Client: The target is a MarR family winged helix-turn-helix transcriptional regulator from Trueperella, possibly just one domain of it. The binder is a nanobody, numbered sequentially along its chain.

Target sequence: MQKISPHQETKYVVVDALRRFSEIAEQAIDMGAAGKHIHRTDMRTLSILQRNFANGKDVTTSSIARALGISAPSATSLVDRLESRGHAQRMRSTIDRRIVNVLPTATALQEARDIFLPISQAILESLDGFSEQELTVASEVLSSAAKALEKHIDAQRE

Starting nanobody: QVQLVESGGGLVQAGGSLRLSCAASGRAAFNPVSGWFRQAPGKEREIVGAIDLFFGPTYYADSVRGRVTISRDYAQNTVYLQMNSLKPEDTAVYYCAAAPEFFTLSRAKPEDFDYWGQGTQVTVSS

A model of the two together, with the target as the first chain:
Amino acid sequence: MQKISPHQETKYVVVDALRRFSEIAEQAIDMGAAGKHIHRTDMRTLSILQRNFANGKDVTTSSIARALGISAPSATSLVDRLESRGHAQRMRSTIDRRIVNVLPTATALQEARDIFLPISQAILESLDGFSEQELTVASEVLSSAAKALEKHIDAQRE
Amino acid sequence: QVQLVESGGGLVQAGGSLRLSCAASGRAAFNPVSGWFRQAPGKEREIVGAIDLFFGPTYYADSVRGRVTISRDYAQNTVYLQMNSLKPEDTAVYYCAAAPEFFTLSRAKPEDFDYWGQGTQVTVSS
């Protein structure tokens, strides 16, 4: 059995913590969404749309199909459902009118905030015991992990 | 095209109040971080406070803490800066700005923000 360095052991602790956090966060979001009009899976789709659009990417039905790994008809059905529930809207690009972006409505953004804010407050309170430097390092580590997952996902879609 | 438009600036006496508005359109309306900056004559542009699309207000500078409130109207895509107990030191051009991701706002620099308004003058007379 090969020896694992203390540095390598610590990296595994971080990866395990991330996995556990993801599982618990999913549960907290499900509980927070209980009794709301928006479902957790729809929240995930809307979050992807908001983030990509904010970062300069177009968020078309075809890009949604690619991001979610679903067929073009399934993506169209998903968007139609989000619109019928008042959670998404189709908006034609002012730069290239051939492009139709799918964007969260104000209602969807407000409902998402109402779900995430209490969860975020609980997390923020748990962080009171850490220094600014410790939190800065933690944010860099978490960002690095998120970027690595994005690259992994992109490589699998090819 | 201009995607952030400030309004509500003007002349006010010390101790008075003003509410600034920042109307967002296009991609700027979907940026999770919105901030207010100000620039007094001869000084560098400094952050006043910030609000997140989901977390709400996340930062207020020490120079204004307790005297300002940032809020958002989701339906109108508008962020507000309510300023109370105004002092002559608050005289500046106020800018709203938006950014696509979070960062440490106490060390935020203008280059961290992708979108900027044209600015609105606030003048506080003694």

Where is the site?

Consultant: It is mostly helical, spanning target Q50 to D58 and L103 to L124. Binder CDR1 residues R27 and F30 lie near target F53, while CDR2 and framework Y74 face the helix bearing target L109 and R113. All structures and binding effects here are computed and would need experiments to confirm them.

Client: The first trial is F30L with F54R. Would that compromise the nanobody's hold?

Consultant: Yes, severely by prediction, with no reliable binding pose. In the parent sequence, binder F30 rests against target Q50, F53, L103 and P104, and binder F54 against L109, A112 and R113. Shrinking one ring and putting a positive charge near R113 could each hurt.

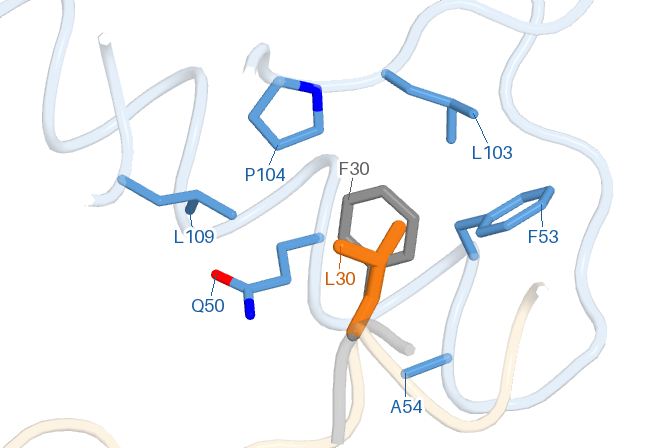
F30L beside target Q50, F53, L103 and P104, with the old side chain gray, the new one orange and target residues blue. Here and below, any dashes link polar atoms that lie close in one sampled model; the text goes by what most predictions agree on, which may be fewer bonds.

Client: Give me a call on F30V, F54L and S106L: keep, cut or indifferent?

Consultant: Cut; predicted binding worsens greatly. Binder V30 keeps the backbone hydrogen bond to target Q50 but no longer reaches L103 or P104. Binder L54 only grazes target F116 and L117, and CDR3's L106 hardly meets E132. Lost hydrophobic packing is a plausible cause.

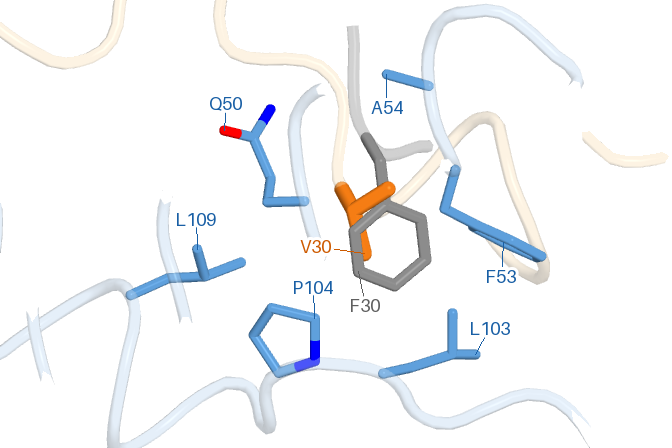
F30V with target Q50, F53, A54, L103 and P104.

Client: Could N31A with F54I boost affinity?

Consultant: Yes, predicted binding improves, and both enter the parent sequence. Binder I54 still covers target L109 and A112, though not R113, while A31 in CDR1 makes only light contact. Binder P57 gains target L124, and P100 gains A54 and N55. The loops may settle better, but neither mutation can be credited alone.

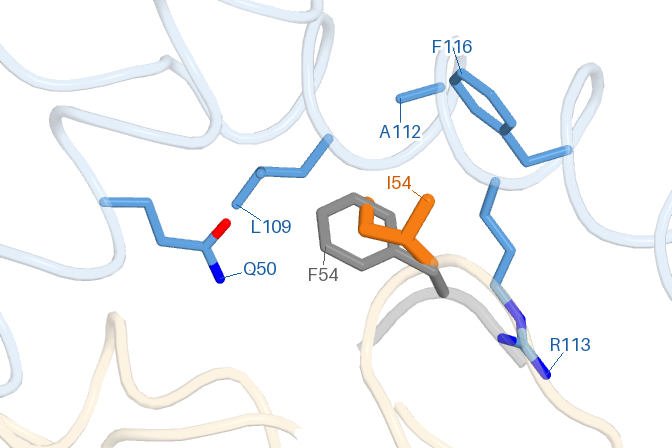
F54I among target L109, A112, R113 and F116.

Client: Would swapping the parent sequence for the D52A, L53G variant improve our hit?

Consultant: No, it is a large predicted setback. Binder D52 loses its backbone hydrogen bond to target R113, position 53 its faint R113 contact, and P57 its contact with L124. A new salt bridge from binder R107 to target E140 doesn't compensate. Glycine may make CDR2 too flexible.

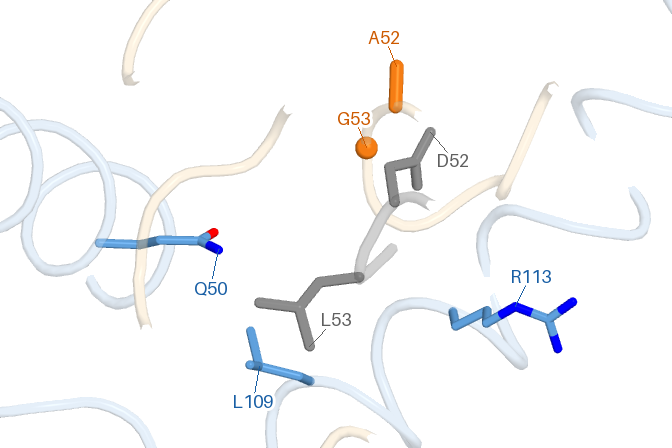
D52A and L53G near target Q50, L109 and R113.

Client: In what direction, if any, would D52N with I54F move binding?

Consultant: Predicted binding stays put, so the parent sequence stands. Binder F54 trades target L109 for R113 and F116, keeping A112. The position 52 bond to R113 and binder P57's contact with L124 vanish again, so those losses alone probably don't explain the previous setback.

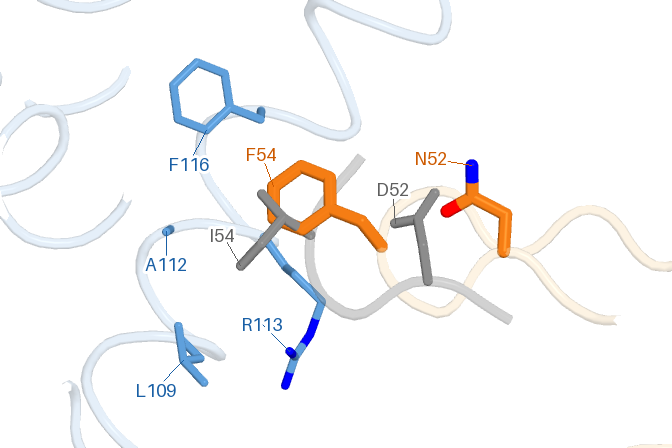
I54F and D52N by target L109, A112, R113 and F116.

Client: Would S34M, D52N and I54M weaken the hold?

Consultant: Unlikely; the predicted hold is about the same, and none is adopted. Binder position 34 stays off the target, N52 lacks the R113 bond, and M54 leaves target L109 and A112 for R113. The contacts don't explain why these losses are tolerated.

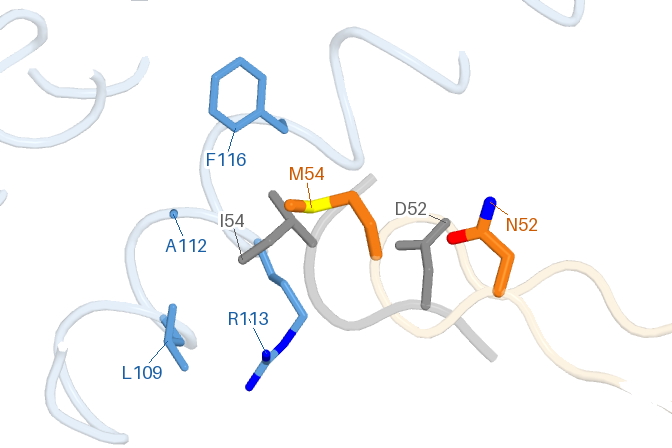
I54M and D52N alongside target L109, A112, R113 and F116.

Client: What is your call on G56F?

Consultant: Keep; predicted binding improves, and it joins the parent sequence. This CDR2 position retains its backbone hydrogen bond to target R113 and now lays a ring against S120, while binder L53 gains target Q50. Phenylalanine may cover surface that glycine leaves bare, or steady the loop.

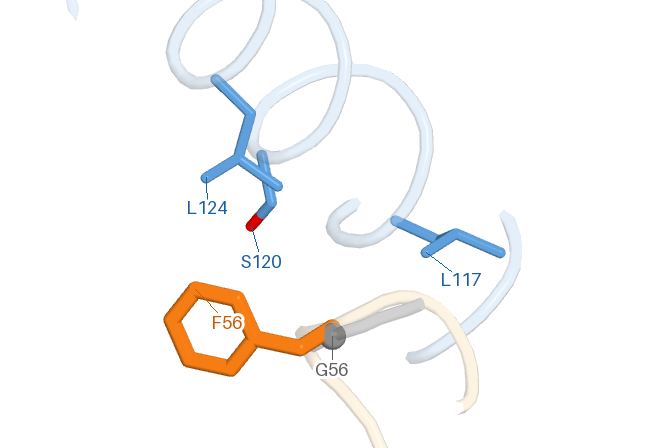
G56F facing target L117, S120 and L124.

Client: Could F30H, A31L and I54L raise affinity?

Consultant: No, they likely reduce it. Binder H30 loses target P104, L31 sits against A54, and L54 exchanges F116 for R113. Binder R27 also loses its salt bridge to target D58, its bond to the K57 backbone and its packing against F53. A poorer CDR1 fit may be responsible.

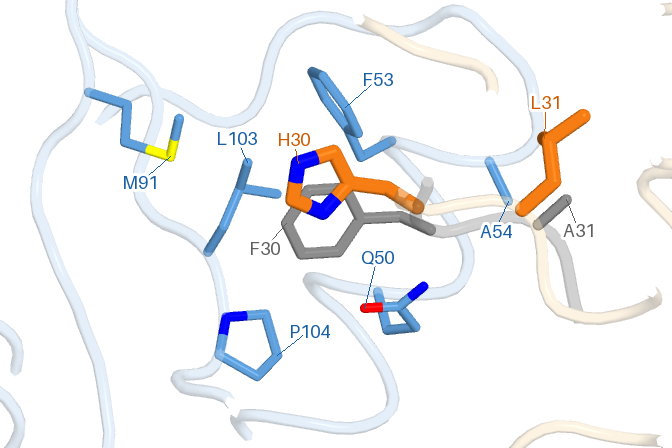
F30H and A31L near target Q50, F53, A54, L103 and P104.

Client: Would switching to P100T, E101D and Y115H improve our hit?

Consultant: Yes, a predicted improvement, and all three CDR3 mutations carry forward. Yet binder T100 only brushes target A54 and N55, lacking proline's backbone bond to N55. Binder D101 drops a faint N55 contact, and H115 loses tyrosine's bond to the A54 backbone. CDR2 packing thins too, so the contacts don't account for the gain.

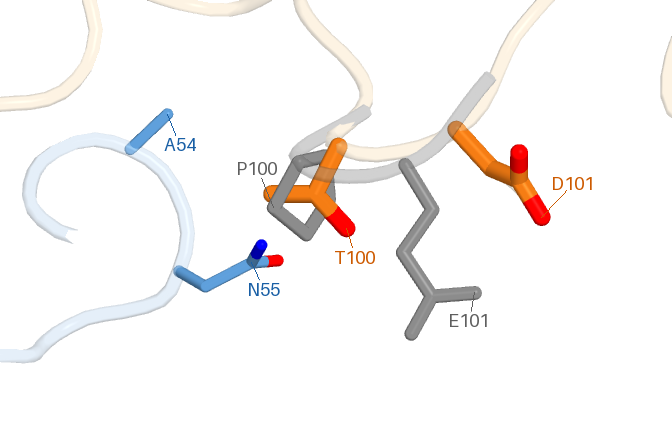
P100T and E101D next to target A54 and N55.

Client: Which way would I54M alone move binding?

Consultant: Downward, by prediction. Binder I54 now lies against target A112 and F116, whereas methionine touches L109 and A112. Branched isoleucine may fit more firmly here, though the earlier neutral combination containing methionine suggests that context matters.

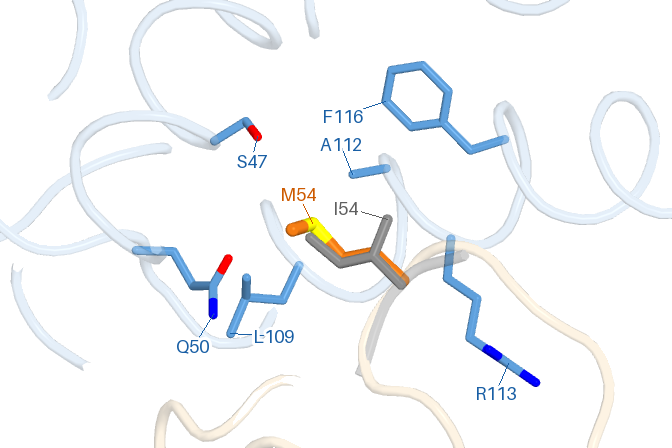
I54M amid target L109, A112, R113 and F116.

Client: Would F30I, I54D and T58W compromise the hold?

Consultant: Yes, the predicted loss is large, and no dependable pose emerges. Binder position 30 gives up its ring, position 54 brings a charge to nonpolar target A112 and F116, and tryptophan adds bulk where CDR2's T58 just skims R113. Any of these could contribute.

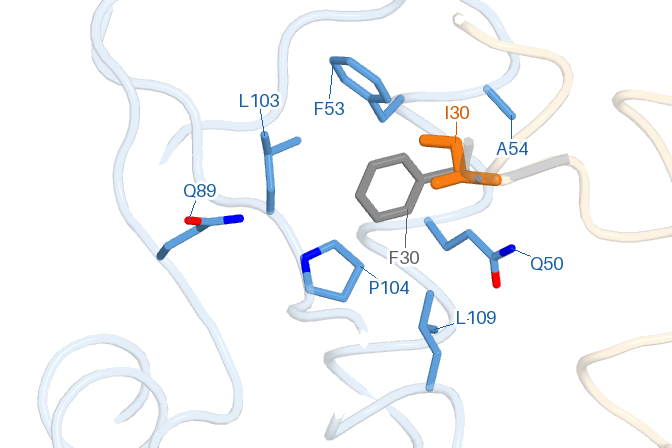
F30I with target Q50, F53, L103, P104 and L109.

Client: Keep, cut or indifferent on F30H alone?

Consultant: Cut; predicted binding worsens. Histidine retains the backbone bond to target Q50 and contact with F53 and L103, but loses phenylalanine's packing against Q50, P104 and L109. A smaller, more polar ring seems to fill this largely hydrophobic patch less well.

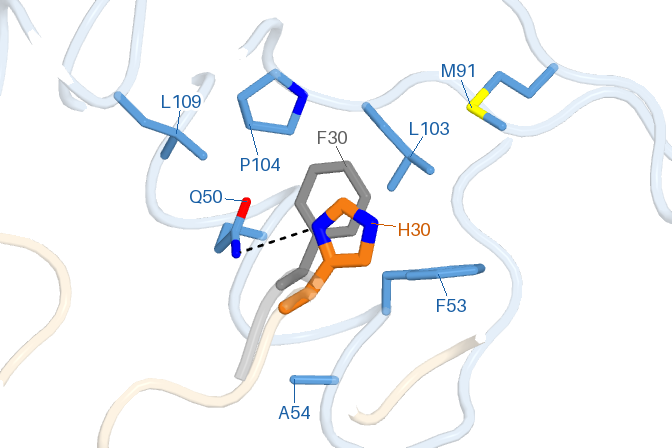
F30H beside target Q50, F53, L103, P104 and L109.

Client: Could D52V, L53F and F55Y strengthen binding?

Consultant: No, predicted binding falls sharply. Binder Y55 preserves contact with target F116 and the backbone bond to S120. The R113 backbone bond passes from binder position 52 to 53, which abandons target Q50 and L109, and binder F30 loses L109 too. Disrupted packing there may matter, but no mutation is isolated.

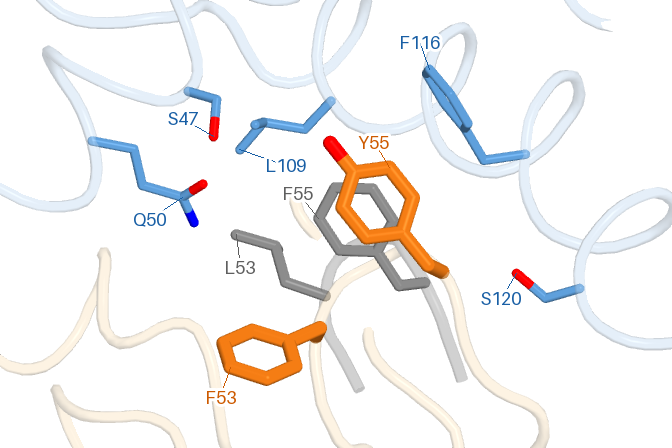
F55Y and L53F by target Q50, L109, F116 and S120.

Client: Would the F30Y variant improve on the parent sequence?

Consultant: No, it is predicted to be a lateral change, so F30 stays. Tyrosine keeps target Q50, F53, L103 and P104 and adds a hydrogen bond to the P104 backbone, while contact with L109 passes to binder I54. The six-membered ring appears to be what counts.

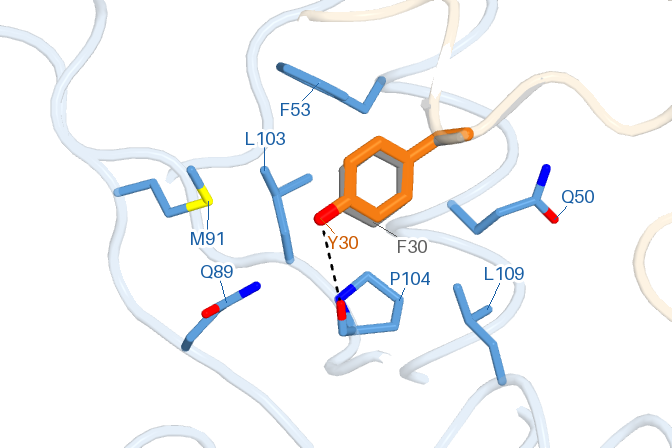
F30Y among target Q50, F53, L103, P104 and L109.

Client: Where would D52Y move binding?

Consultant: Nowhere much, by prediction, and it isn't adopted. Binder Y52 keeps the backbone bond to target R113, and I54 gains one. Aspartate's negative charge seems unnecessary despite the nearby arginine.

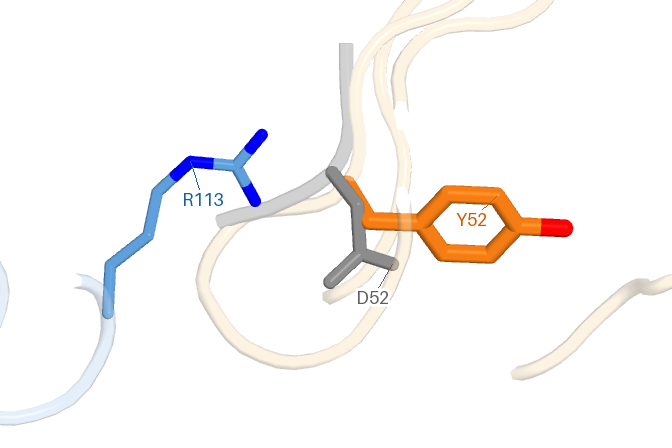
D52Y next to target R113.

Client: Would R27M with F55K loosen the hold?

Consultant: Yes, that is the prediction. Binder M27 touches target A54 and G56 but loses arginine's salt bridge to D58 and its bonds to the F53 and K57 backbones. Binder K55 retains target F116 and the backbone bond to S120. The lost polar network is the likelier cause, though lysine may contribute.

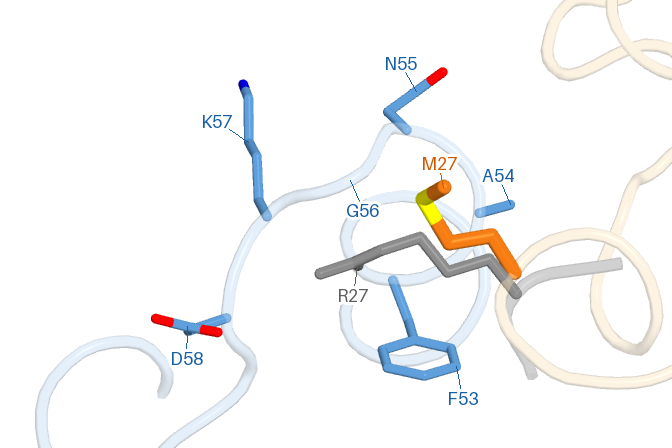
R27M near target F53, A54, G56, K57 and D58.

Client: Which design comes out best overall?

Consultant: The parent sequence carrying N31A, F54I, G56F, P100T, E101D and Y115H. It is predicted to bind far better than the start, with a confidently modelled interface.

Final nanobody: QVQLVESGGGLVQAGGSLRLSCAASGRAAFAPVSGWFRQAPGKEREIVGAIDLIFFPTYYADSVRGRVTISRDYAQNTVYLQMNSLKPEDTAVYYCAAATDFFTLSRAKPEDFDHWGQGTQVTVSS

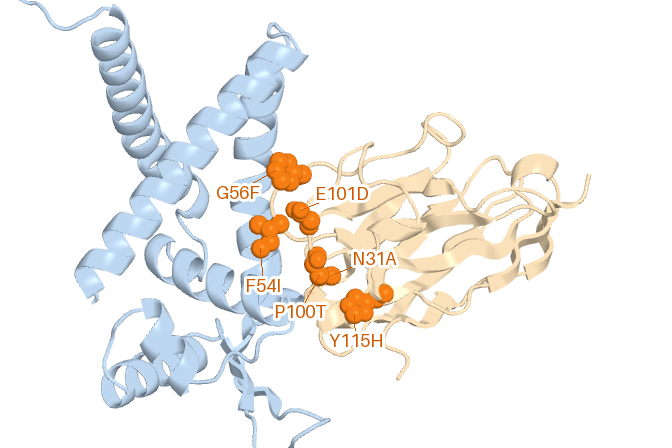
The final complex, with the target pale blue, the binder pale orange and side chains that differ from the start as orange spheres.

Client: What does this target want from a binder?

Consultant: In CDR1, the predictions favor phenylalanine or tyrosine at position 30, against target Q50, F53, L103 and P104, and probably arginine at 27, paired with target D58.

In CDR2 they favor a hydrophobic run: binder L53 against target Q50 and L109, I54 against A112 and F116, F55 against F116, phenylalanine over glycine at 56, and P57 against L117 and L124. The loop's backbone bonds to target R113 and S120, and position 52 tolerates tyrosine. Framework Y74, never varied, covers target A106, L109, Q110 and R113. The CDR3 mutations help as a group, for unclear reasons.

The predictions argue against histidine at binder position 30 and, in this setting, methionine at 54. Aliphatic residues at 30, charges at 54, and glycine or phenylalanine at 53 also look risky, though they appear only in combinations.